# Nanobody substitutions against a clostridial HPr protein

The target is an HPr family phosphocarrier protein from Clostridia.

Target sequence: MVTEKFTVKNEQGLHMRPAGVLSKAAAKYPCEVKLNVGDKQINAKSIMMIIGGCIKCGMEVEVVCNGEQETECLAELKELFLSGFGE

Starting nanobody, numbered sequentially along the chain: EVQLVESGGGLVQPGGSLRLSCAASGFTDSDYLDSWVRQAPGKGLEWVSYILLALGIINYADSVKGRFTISRDNSKNTLYLQMNSLRAEDTASYYCARLTDKFLARPVWGQGTLVTVSS

Backbone model:
Amino acid sequence: MVTEKFTVKNEQGLHMRPAGVLSKAAAKYPCEVKLNVGDKQINAKSIMMIIGGCIKCGMEVEVVCNGEQETECLAELKELFLSGFGE
Amino acid sequence: EVQLVESGGGLVQPGGSLRLSCAASGFTDSDYLDSWVRQAPGKGLEWVSYILLALGIINYADSVKGRFTISRDNSKNTLYLQMNSLRAEDTASYYCARLTDKFLARPVWGQGTLVTVSS
């Protein structure tokens, strides 16, 4: 299990496009990928759950990767958070 | 102003097929997360399938995977659900729903179309 916290940089939060980019990237890996936001835990492989999480600009998100390729998964997701998912 | 209208529901025997349509009008965004949601009698809502065409994202509930196909014809502004190998447990009201960044917190819903799978 590997974890890291990131602050959402996107002005509109994890709206449709960043939610889609995040879920698509997470889905490439066999490990479990969860987002902890406040007291909510969100399946990062589901664009619907990410959007439903209402994750806004400035919120802290803890990414949890657990299983096969967890380190590689976290490294890719870190790059996405730091780059604002290409926005 | 914005509207979704489903059609194509009806009575079909087990093992049969139906194609549902969802005609969209009044939307001005370019990216849509479109979905089919169903509600069996006396049950809660169940997400069936969704599509975000711009990112190539398509997903199905395990209960319909391999039997149902979601698609979208942008030239007709229409969402489809092809339902094959229908079973009695597929009996439900089927709704289309659309999320845009303008309607992100609250999807726009259609009125629903009833599908009954019965001998």

All structures and binding changes here are computational predictions, not experimental observations.

## CDR2 and the neighbouring loops

Should L52M+A54D be considered a gain-of-binding design? Yes, it is predicted to gain binding, and it becomes the baseline. In the binder's CDR2, Met52 lies against target Met16 as leucine did, while Asp54, like alanine, only grazes target Arg17. Nearby, binder Asp31 settles against Arg17, and binder Asp101 and Leu104 reach Met16 as Leu33 leaves it. Flexible methionine may let the loops fit more closely, but this pair cannot separate the two contributions.

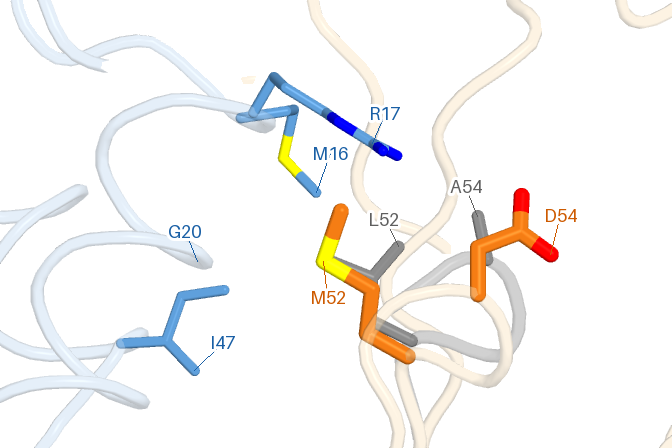
L52M+A54D beside target Met16 and Arg17, with old side chains gray, new ones orange and target residues blue. In every panel, a dashed line is a polar contact in that particular model; a bond that most other predictions lack is treated as absent in the text.

What is the call on L33P+L99I: keep, cut or indifferent? Cut; predicted binding worsens greatly. In the baseline, Leu33 in CDR1 covers target Ile47 and Met48, and Leu99 in CDR3 also meets Met48. The new design has no reliable bound structure. Proline constrains the backbone and isoleucine branches closer to it, so either could spoil the fit to this hydrophobic patch.

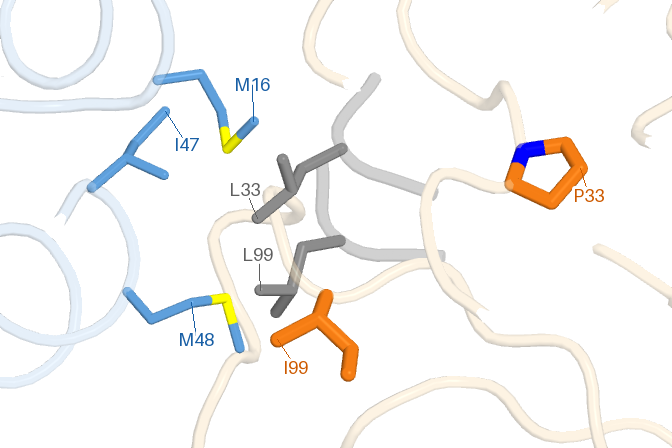
L33P+L99I laid onto the earlier pose, near target Met16, Ile47 and Met48.

Is it true that L55D+L104V would impair recognition of the target? True, the model predicts severe impairment and cannot place the binder with confidence. Leu55 in CDR2 had rested on target Gly20 and Val21, with its backbone hydrogen-bonded to Lys24. Leu104 in CDR3 had touched target His15, Met16 and Ile51. Putting a charge on one nonpolar surface while shortening the side chain at another may both be costly.

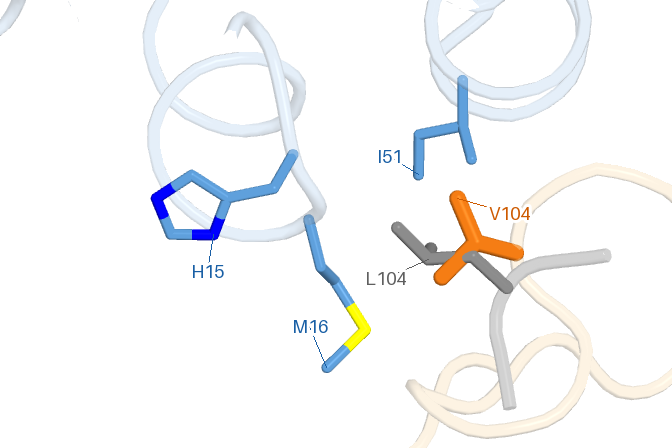
L104V beside target His15, Met16 and Ile51.

Is the effect of L55A+L104K on affinity enhancing, neutral or detrimental? Detrimental, by prediction. Binder Ala55 keeps target Gly20 and the backbone bond to Lys24 but loses Val21. Binder Lys104 retains only target Ile51, giving up His15 and Met16, while binder Leu99 shifts from Met48 to Met16 and Ile51. Both substitutions reduce hydrophobic coverage, which plausibly explains the loss.

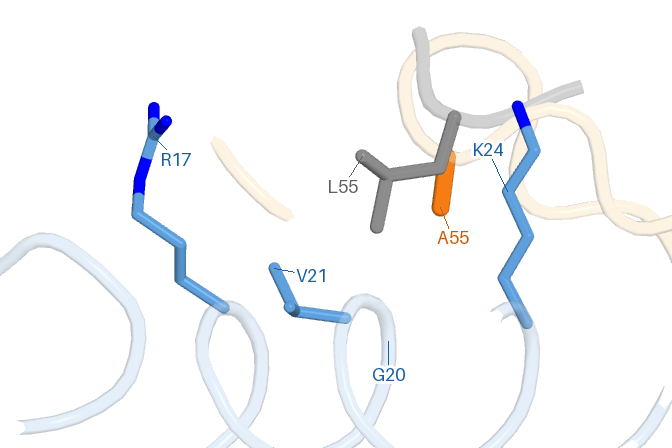
L55A near target Gly20, Val21 and Lys24.

## Around the target helix carrying Arg17

Is D31Q+L33F likely to be harmful to binding? Yes, it is predicted to be very harmful, and no dependable pose emerges. In CDR1, Asp31 had formed a salt bridge with target Arg17, which neutral glutamine cannot do. Phenylalanine may also be too bulky for the space Leu33 filled beside target Ile47 and Met48.

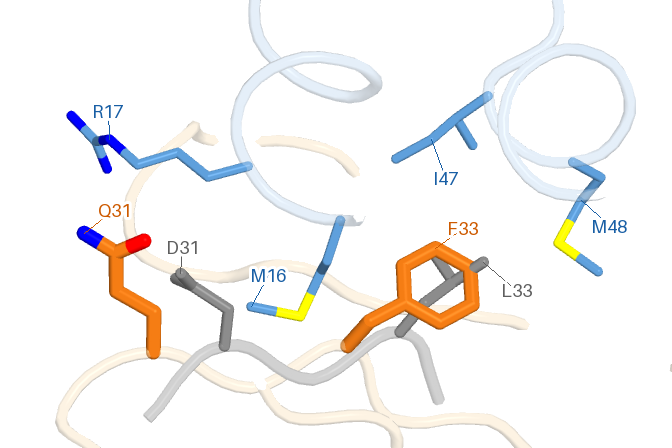
D31Q+L33F near target Arg17, Ile47 and Met48.

Which direction does binding move with D54Q+I57T? Sharply downward in the prediction, with no trustworthy bound arrangement. Within CDR2, Asp54 had only skimmed target Arg17, whereas Ile57 lay against target Gly20 and Lys24. Smaller, more polar threonine may cover that helix surface poorly, although losing a negative charge near Arg17 could also matter.

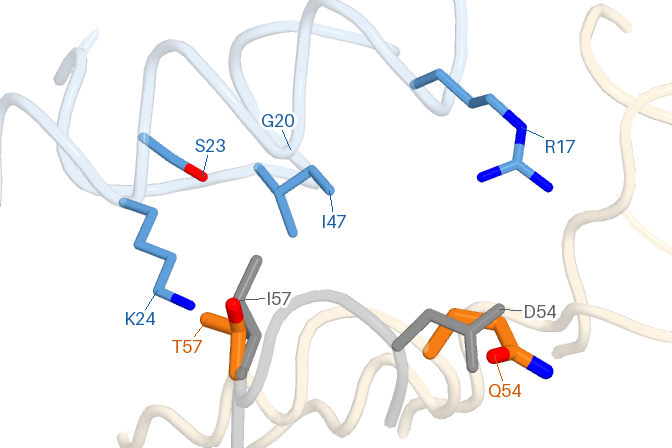
D54Q+I57T near target Arg17, Gly20 and Lys24.

## Side chains in CDR3 and CDR1

Does R106F count as a gain-of-binding design? No, predicted binding is about neutral, so the baseline stays. Neither arginine nor phenylalanine at this CDR3 position makes lasting contact with the target, which probably explains why such different chemistry matters so little.

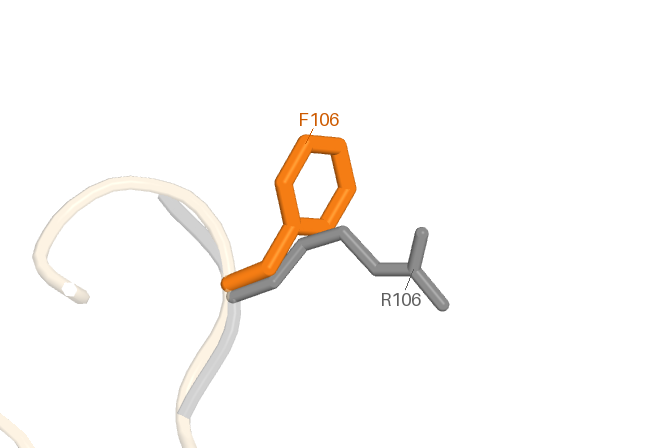
R106F, with no target residue close enough to be drawn.

Keep, cut or indifferent on Y32L? Keep; predicted binding improves, and Leu32 joins Met52 and Asp54 in the baseline. Both tyrosine and leucine at this CDR1 position merely brush target Met16, so the contacts do not explain the gain. An effect on the shape of the loop is possible but unproven.

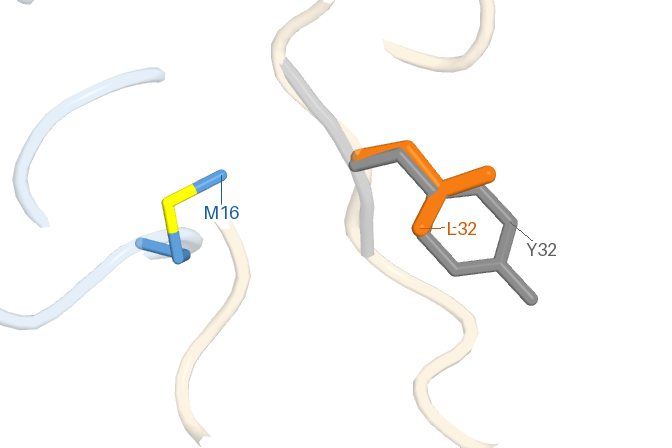
Y32L beside target Met16.

Would it be fair to say that L32M+L99T impairs recognition? No, recognition is predicted to stay about steady, and the baseline is retained. Binder Met32 brushes target Met16 as leucine did. Binder Leu99, by now only loosely touching target Met16 and Met48, gives way to a threonine that nestles against Met16 and Ile51. Both positions appear to allow some variation, unless the two effects cancel.

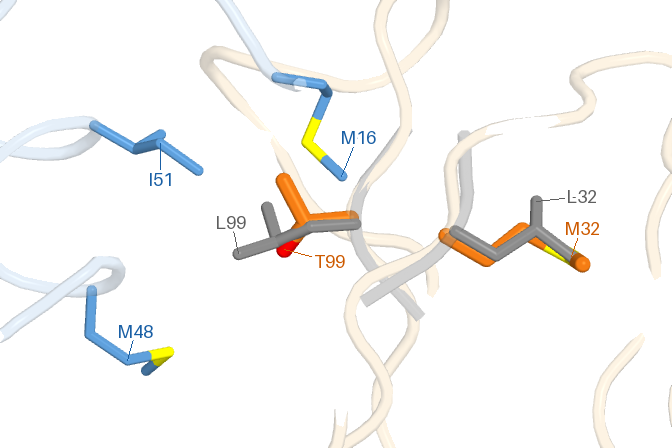
L32M+L99T near target Met16, Met48 and Ile51.

## CDR2 along the target helices

How should L55G be classified: enhancing, neutral or detrimental? Strongly detrimental to predicted affinity, with no convincing pose. Binder Leu55 had covered target Gly20 and bonded through its backbone to Lys24. Gly20 has no side chain, leaving an open patch that leucine can fill. Glycine in the binder cannot fill it and may loosen the loop too. This fits the earlier losses in designs carrying aspartate or alanine here.

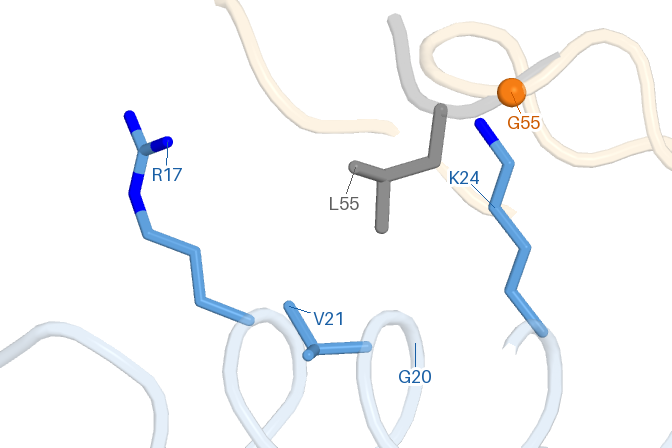
L55G near target Gly20, Val21 and Lys24.

Is M52L likely to hurt binding? Yes, the prediction is that it does. Leucine still meets target Met16, but binder Asp101 and Leu104 lose their packing there, while Asp31 and Leu33 pick up contact with it. Asp31 also sits less snugly against target Arg17. Because Asp54 remains, this reversal isolates a benefit of Met52, apparently through the fit of the surrounding residues.

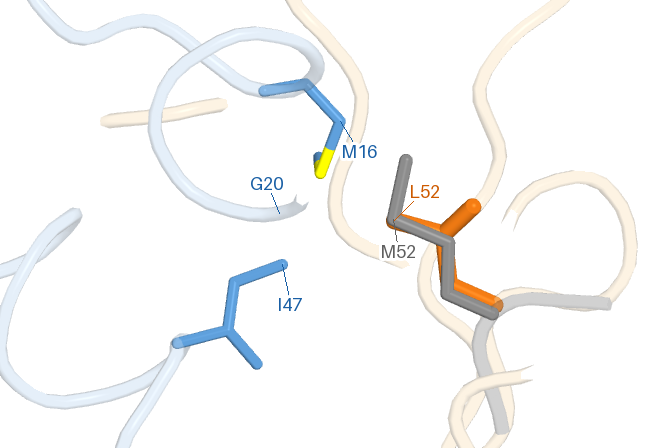
M52L near target Met16, Gly20 and Ile47.

Which way does Y50E move binding? Far downward, according to the model. Tyr50 in CDR2 had lain across target Ile47 and Met48. Glutamate instead hydrogen-bonds to target Ser46 and the backbone of Ile47 and Met48, while binder Val37, Trp47 and Ile57 gain contacts in that area. However, binder Asp101 loses its hydrogen bonds to target His15 and the Met16 backbone. The binder seems to shift toward the new bonds, sacrificing more valuable interactions.

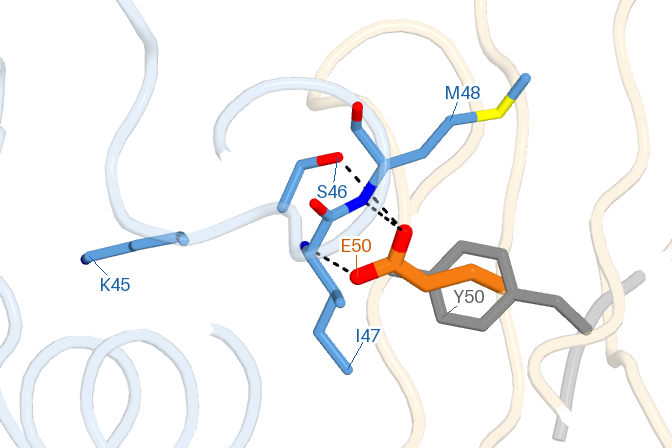
Y50E beside target Ser46, Ile47 and Met48.

## Around target His15, Arg17 and Lys24

Should D31F+D101V be considered a gain-of-binding design? No, it is predicted to lose heavily, and its placement on the target is uncertain. Binder Asp31 had supplied the salt bridge to target Arg17, and Asp101 in CDR3 the hydrogen bonds to target His15 and the Met16 backbone. Neither nonpolar side chain can form these interactions.

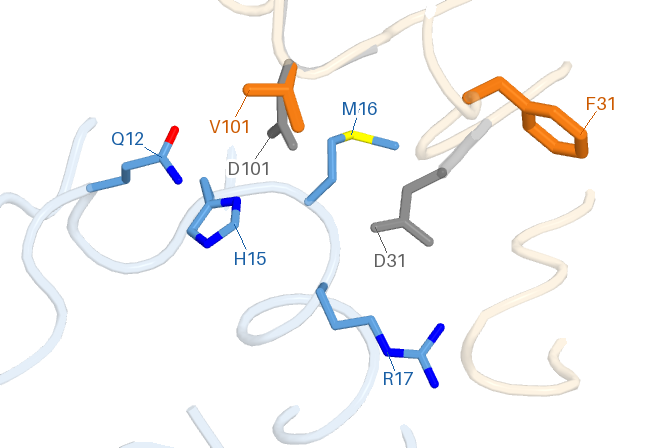
D31F+D101V laid onto the earlier pose, near target His15, Met16 and Arg17.

What is the call on L104D: keep, cut or indifferent? Cut; predicted binding worsens. Binder Leu104 had spanned target His15, Met16 and Ile51, whereas aspartate holds no consistent contact. A short, charged side chain probably prefers water to this largely nonpolar surface.

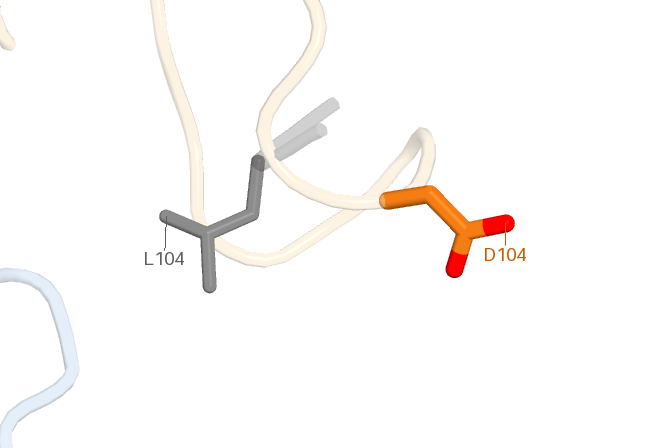
L104D with the old binder laid onto the new pose and no target residue close enough to be drawn.

Is it true that D31N would impair recognition? True, and the predicted impairment is large. Binder Asn31 loses the salt bridge and only skirts target Met16 and Arg17, although binder Leu33 gains contact with Met16. Asparagine is nearly the same size as aspartate, so the missing charge is the likely cause. The designs with glutamine or phenylalanine here lacked that charge too.

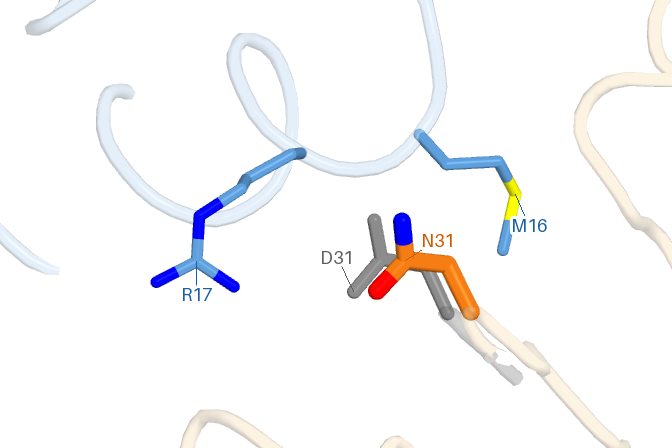
D31N beside target Met16 and Arg17.

Is D101V+L104Y enhancing, neutral or detrimental? Highly detrimental to computed affinity. Binder Val101 loses aspartate's hydrogen bonds and makes only glancing contact with target Gln12, His15 and Met16. Binder Tyr104 preserves leucine's contacts and adds a hydrogen bond to the backbone of target Leu14. Losing Asp101 is therefore the likelier cause, though neither substitution is tested alone.

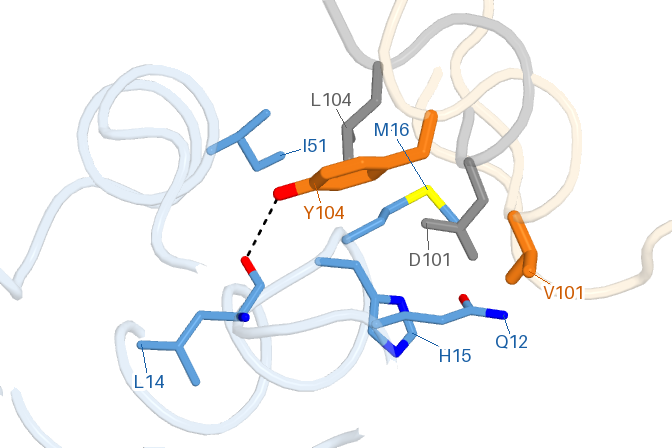
D101V+L104Y near target Leu14, His15, Met16 and Ile51.

Is G56D likely to be harmful to binding? No, it is predicted to be roughly neutral, and the baseline stands. Aspartate at this CDR2 position only grazes target Lys24, as glycine did. No salt bridge appears, suggesting that an opposite charge nearby is not enough without suitable geometry.

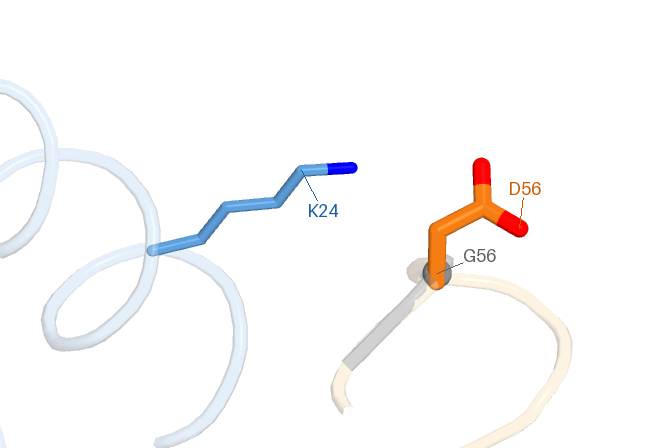
G56D beside target Lys24.

## The whole interface

The best design carries Y32L+L52M+A54D. It is predicted to bind far better than the starting nanobody, with a confidently modelled interface.

Final sequence: EVQLVESGGGLVQPGGSLRLSCAASGFTDSDLLDSWVRQAPGKGLEWVSYIMLDLGIINYADSVKGRFTISRDNSKNTLYLQMNSLRAEDTASYYCARLTDKFLARPVWGQGTLVTVSS

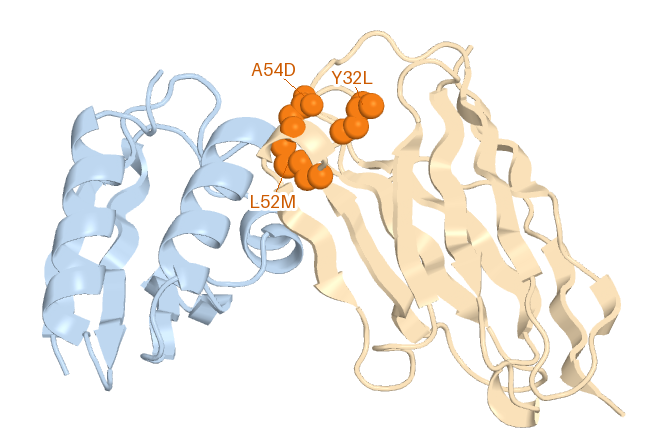
The final complex, with the target pale blue, the binder pale orange and side chains that differ from the start as orange spheres.

The predictions favor two acidic anchors on the binder: Asp31 for the salt bridge to target Arg17, and Asp101 for hydrogen bonds to target His15 and the Met16 backbone. The evidence is most direct for Asp31, where even asparagine fares poorly.

Around these anchors, they favor well-fitted hydrophobic side chains. Binder Met52 meets target Met16, Tyr50 and Leu33 cover target Ile47 and Met48, Leu55 and Ile57 lie over target Gly20, and Leu104 spans target His15, Met16 and Ile51. Leu33 and Ile57 were changed only in pairs, so their individual importance is less certain. Leucine is preferred to tyrosine at binder position 32, while positions 56, 99 and 106 appear more tolerant.

Avoid neutralizing either anchor, stripping the side chain from Leu55, or placing charges at binder positions 50 and 104. New hydrogen bonds bring no predicted benefit in these designs when they come at the expense of those made by Asp101.